User: A histidine sits midway along a strand of my target, NADPH oxidoreductase from Hexamita inflata, or possibly one domain of it. How does my nanobody meet that region?

Target: MKTIIVLFHPAPDKSHRNALIQSHLQQLHNITYHIISQQPFDPIYEQTLLKQFDRIIFQYPLYNYNIPGIGKLYLDAVLDKKLFRNKWLRIIITTGQPRMFYKTKLIQTVFKSWECVSELCGFVFEDPFVLFGLQKESKIIELKKILKR

Starting nanobody: DVQLVESGGGLVQAGGSLRVSCAASGRTSNLLIMGWFRQAPGKEREFVAAISVFGSNTYYADSVKGRFTISRDSAKNTVYLQMNSLKPEDTAVYYCAASKVSDYLKLDKPSTYDYWGQGTQVTVSS

Expert: Every structure and binding effect here is a computed estimate, with nothing measured. Numbering runs sequentially along each chain. The histidine is the target's H34, and the nanobody's CDR3 pairs backbone to backbone with its neighbours Y33 and I35. CDR1 lies near the strand's start, and CDR2 faces a helix. Mutations always refer to the nanobody.

User: In CDR2, F54 rests against the target's L49 and Q52. Is F54I predicted to be beneficial?

Expert: No, it is inconsequential, so the starting design remains the parent. Isoleucine keeps those contacts and adds the target's T48, suggesting that this helix surface needs no aromatic ring.

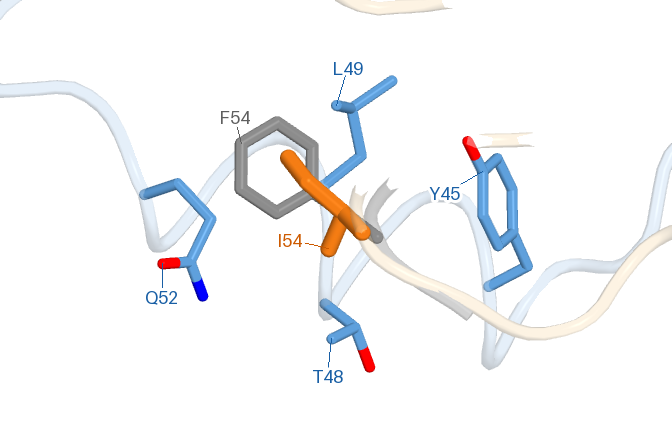
F54I beside target Y45, T48, L49 and Q52, with the old side chain gray, the new one orange and target residues blue. The close-ups each come from a single predicted structure, whose polar contacts are dashed; some don't hold up in repeat predictions, and the text doesn't count them.

User: The backbone of S29 in CDR1 hydrogen-bonds to target K2, and G55 in CDR2 grazes target Y45. What is the predicted consequence of S29R with G55P?

Expert: Decline. It is steep, with no reliable pose. Proline may restrict a turn that needs glycine's flexibility, but arginine could also be responsible.

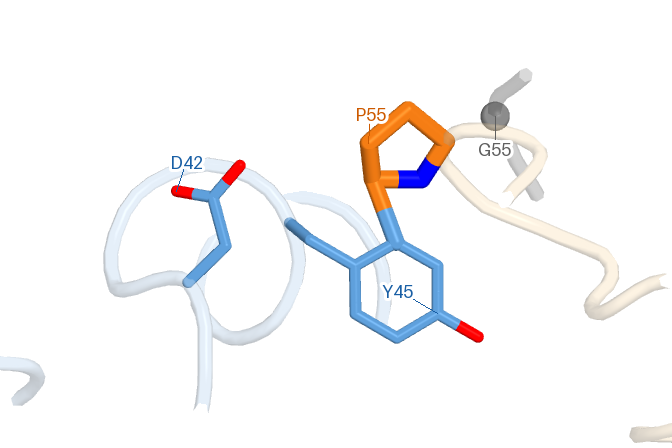
G55P near target D42 and Y45.

User: S52 touches target Y45, F54 lies on the helix, and S102 in CDR3 pairs with the strand and hydrogen-bonds to target H34. What's the verdict on S52Q, F54I and S102T together?

Expert: Favourable: predicted binding improves, and this becomes the parent. The longer glutamine and the backbone of I54 both hydrogen-bond to target Y45, while T102 keeps serine's contacts. Those new bonds may help, though no mutation earns the credit alone.

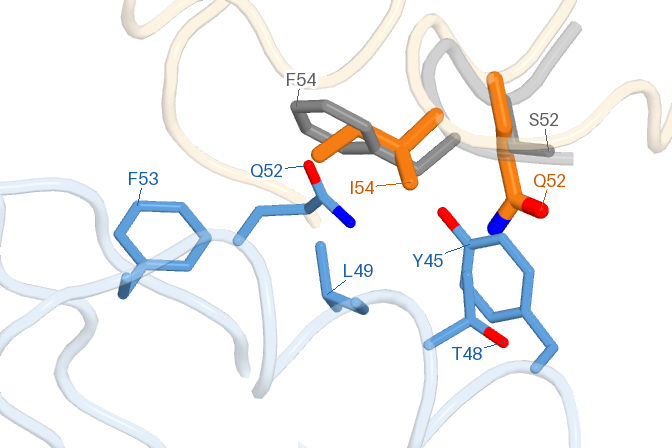
F54I and S52Q against target Y45, L49, Q52 and F53.

User: L105 in CDR3 leans on target Q38. Is L105N expected to help?

Expert: No, it makes little difference, and the parent stays. Asparagine hydrogen-bonds to target S37 and Q38, but such bonds may merely replace bonds to water.

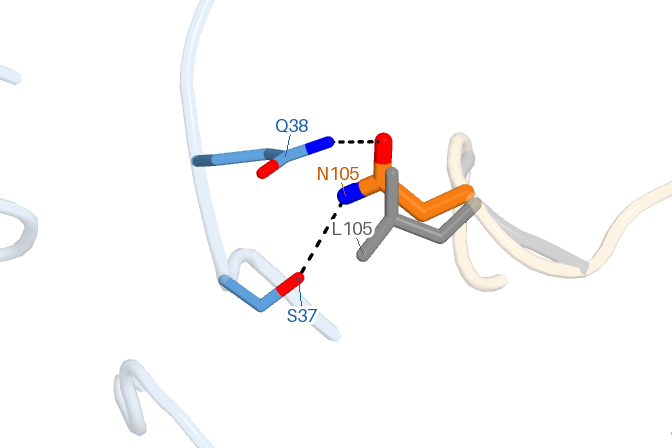
L105N beside target S37 and Q38.

User: N57 in CDR2 brushes target Y45, and V101 in CDR3 sits against target Y33. A verdict on the prediction on N57I plus V101A?

Expert: Decline. The drop is large, and the mutant finds no convincing placement. Alanine may cover the target's Y33 ring poorly, although its effect cannot be separated from N57I.

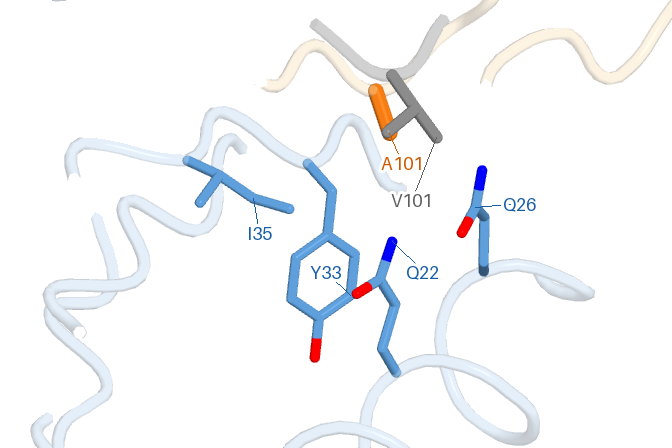
V101A near target Q22, Q26, Y33 and I35.

User: L32 in CDR1 contacts target T32. What's the verdict on L32A?

Expert: Favourable, with stronger predicted binding, so it is carried forward. Alanine hardly reaches target T32, but the nanobody's N30 gains hydrogen bonds to the backbone of target L28 and I31. Meanwhile, K100 loses its bond to target L28, and T102 its bond to target H34. Perhaps removing leucine lets CDR1 settle differently.

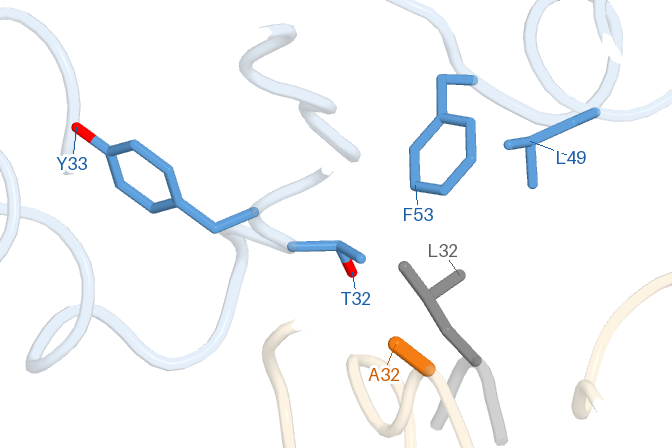
L32A near target T32, Y33, L49 and F53.

User: T102 now pairs with the strand and rests on target H34. Does reverting it with T102S benefit predicted binding?

Expert: No, it is detrimental, and threonine stays. Serine keeps the pairing and even hydrogen-bonds to target H34, while the nanobody's N30 loses its packing on target I31. Threonine's branched side chain generally favours strand geometry, which may matter in this parent.

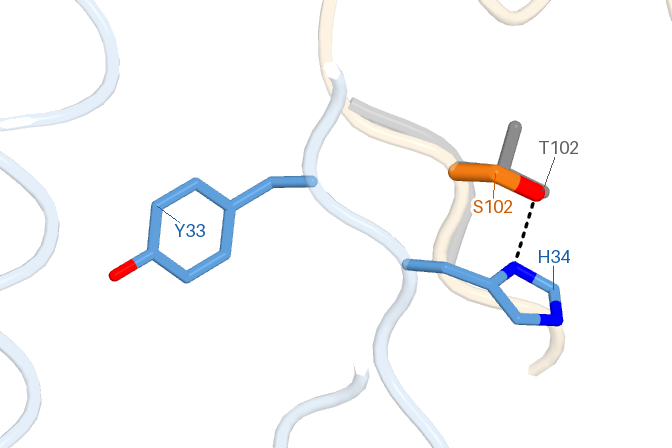
T102S beside target Y33 and H34.

User: Y104 in CDR3 lies against target H34 and I36 and hydrogen-bonds to target E46. How would you sum up the prediction for Y104S?

Expert: Decline. It is severe, leaving no dependable pose. Serine has a hydroxyl too, but presumably can neither fill the ring's space nor reach target E46.

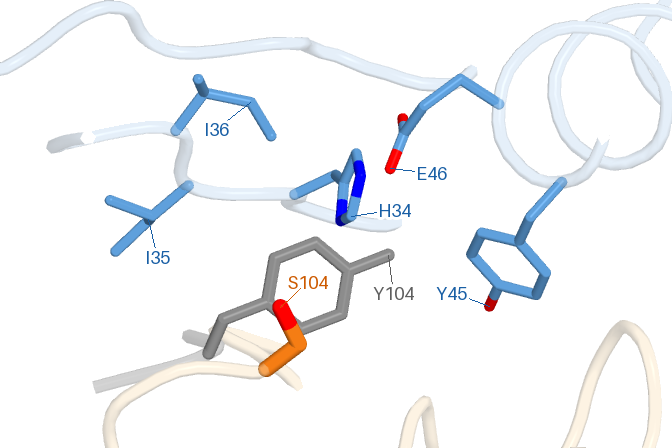
Y104S among target H34, I36, Y45 and E46.

User: The nanobody's N30 hydrogen-bonds to the backbone of target L28, H29 and I31. I54 bonds to target Y45 and nestles against target L49, Q52 and F53. What's the verdict on N30K with I54V?

Expert: Unfavourable, with far weaker predicted binding and no trustworthy pose. Lysine probably cannot reproduce the compact amide's bonding, and valine offers less surface. Either could contribute.

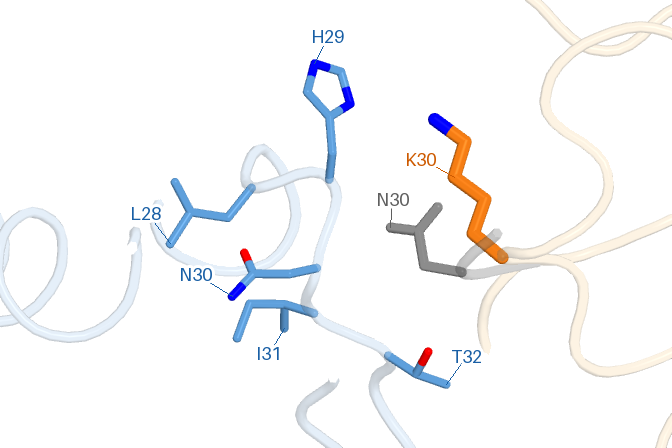
N30K near target L28, H29, N30, I31 and T32.

User: A32 only skims target T32, and L105 touches target S37 and Q38. Are A32I and L105N together predicted to be beneficial?

Expert: Yes, and both enter the parent. I32 reaches target T32 and L49, and N105 hydrogen-bonds to target S37. The nanobody's S29 regains its bond to target K2, while its N30 trades backbone bonds with target L28 and I31 for one with target N30. L105N was neutral earlier, which points to isoleucine without isolating it. Since both alanine and isoleucine can work here, shape may count more than size.

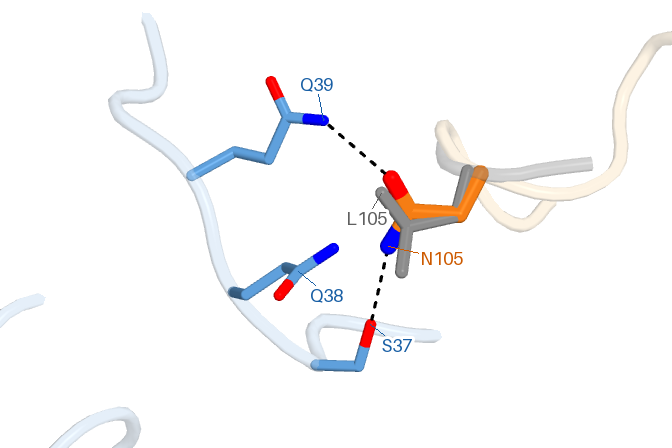
L105N beside target S37, Q38 and Q39.

User: D114 in CDR3 has no lasting contact with the target. A verdict on the predicted effect of D114N?

Expert: Improvement. This is the new parent, although asparagine makes no steady contact either. T102 swaps packing on target H34 for a hydrogen bond, and K100 loses a bond to target L28. Removing the charge may act indirectly, but the contacts do not explain the gain.

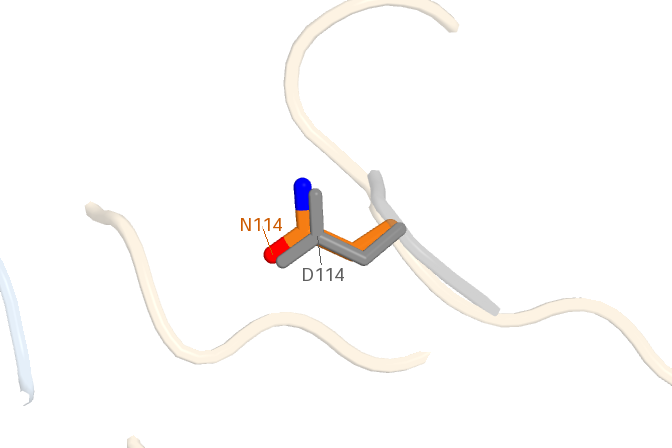
D114N, with no target residue close enough to draw.

User: D103 in CDR3 rests on target I35. What's the verdict on D103F?

Expert: Unfavourable: predicted binding falls sharply. The ring adds contact with target P12, and Y104 reaches target F41, but N105 loses its hold on target S37 and Q38. The extra bulk seems to displace the neighbouring part of CDR3.

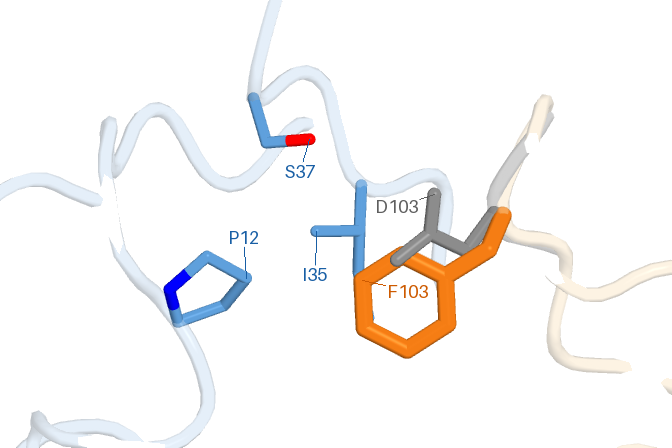
D103F near target P12, I35 and S37.

User: In this parent, T102 pairs with the strand and hydrogen-bonds to target H34. Is T102S expected to be beneficial here?

Expert: No, it is inconsequential, and threonine is retained. The pairing survives, the bond to target H34 goes, and the nanobody's I32 now touches that histidine. Threonine's advantage apparently depends on the surrounding residues.

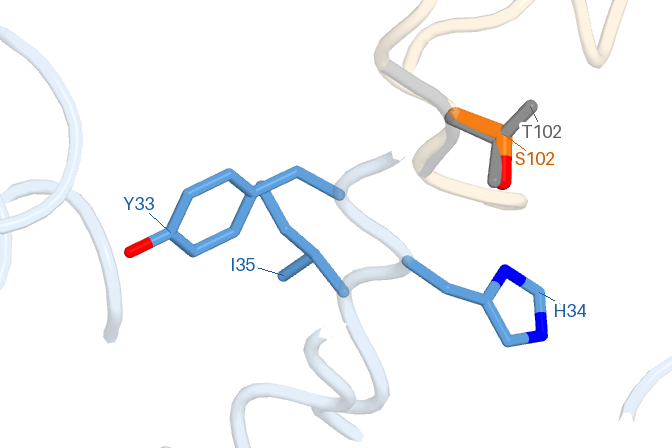
T102S beside target Y33, H34 and I35.

User: R27 in CDR1 hydrogen-bonds to target H29, I32 contacts target T32 and L49, and Y104 engages target H34, I36 and E46. What is predicted for R27H, I32S and Y104L combined?

Expert: Decline. It is large, and the nanobody binds in a different modelled pose. H27 lands on target Q39 and P40, S32 bonds to the backbone of target Y33, and L104 moves to target Q26 and H29. Losing tyrosine is a plausible cause, given Y104S, but the other mutations may contribute.

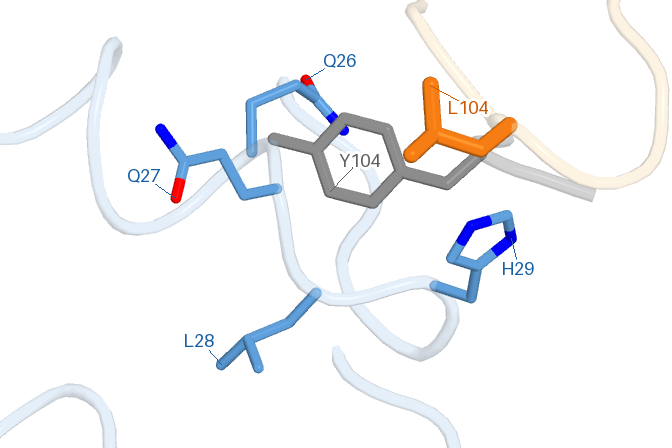
Y104L near target Q26, Q27, L28 and H29, with the parent superimposed on the mutant's pose.

User: What's the verdict on D103Y, replacing the aspartate that touches target I35?

Expert: Unfavourable, with much weaker predicted binding. Tyrosine still touches target I35, but Y104 leaves target E46 for F41 and the backbones of I35 and D42, and N105 loses its bond to target S37. As with phenylalanine, a ring appears to unsettle CDR3, though the lost charge could also matter.

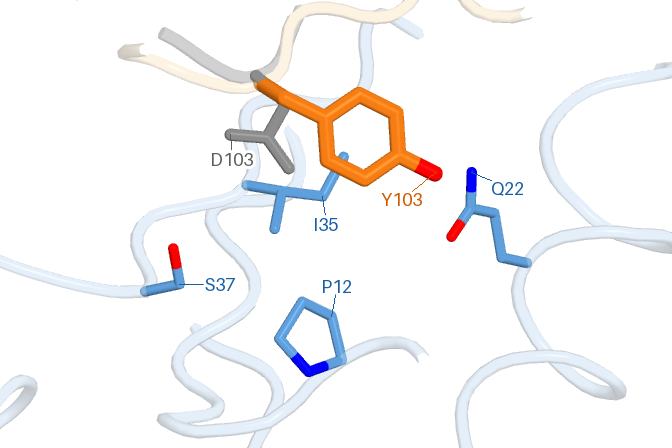
D103Y near target P12, Q22, I35 and S37.

User: I54 sits against target L49, Q52 and F53, and D103 against target I35. Can I54W with D103F be expected to help?

Expert: No, it is strongly detrimental, and no credible pose emerges. D103F already does great harm alone, so this says little about tryptophan.

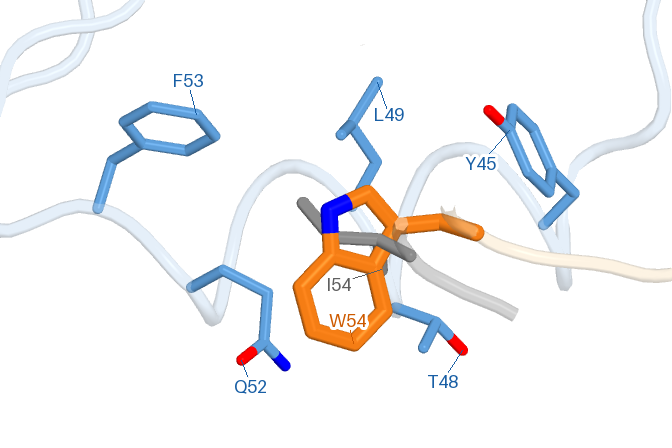
I54W beside target Y45, T48, L49, Q52 and F53.

User: Which design comes out best overall?

Expert: The parent that gains D114N. It carries L32I, S52Q, F54I, S102T, L105N and D114N relative to the start, and is predicted to bind far better. Its interface is confidently modelled and includes a salt bridge from its K106 to target D13.

Final nanobody: DVQLVESGGGLVQAGGSLRVSCAASGRTSNLIIMGWFRQAPGKEREFVAAIQVIGSNTYYADSVKGRFTISRDSAKNTVYLQMNSLKPEDTAVYYCAASKVTDYNKLDKPSTYNYWGQGTQVTVSS

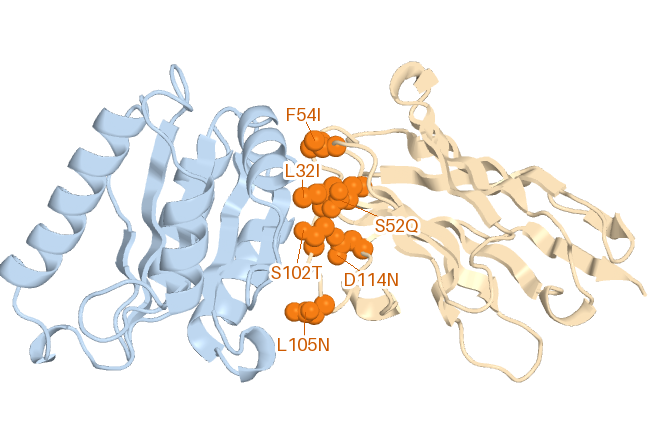
The final complex, with the target pale blue, the nanobody pale orange and side chains that differ from the start as orange spheres.

User: So what does this target want from a binder?

Expert: The predictions favour a CDR3 that pairs with the target's Y33 to I35 strand. Threonine is the safer choice at nanobody position 102, followed by a compact aspartate at 103 and a tyrosine at 104 spanning target H34, I36 and E46. Position 105 tolerates leucine or asparagine, and 114 does better with asparagine than aspartate.

On the target's helix, the favoured designs offer glutamine at 52 to bond with Y45, and isoleucine at 54 to cover L49 and F53. In CDR1, they keep asparagine at 30 against the target's backbone, and the best has isoleucine at 32.

Avoid aromatic rings at 103 and loss of the tyrosine at 104. Be wary of changing S29, N30, G55, N57 or V101, although those predicted setbacks all come from combined mutations.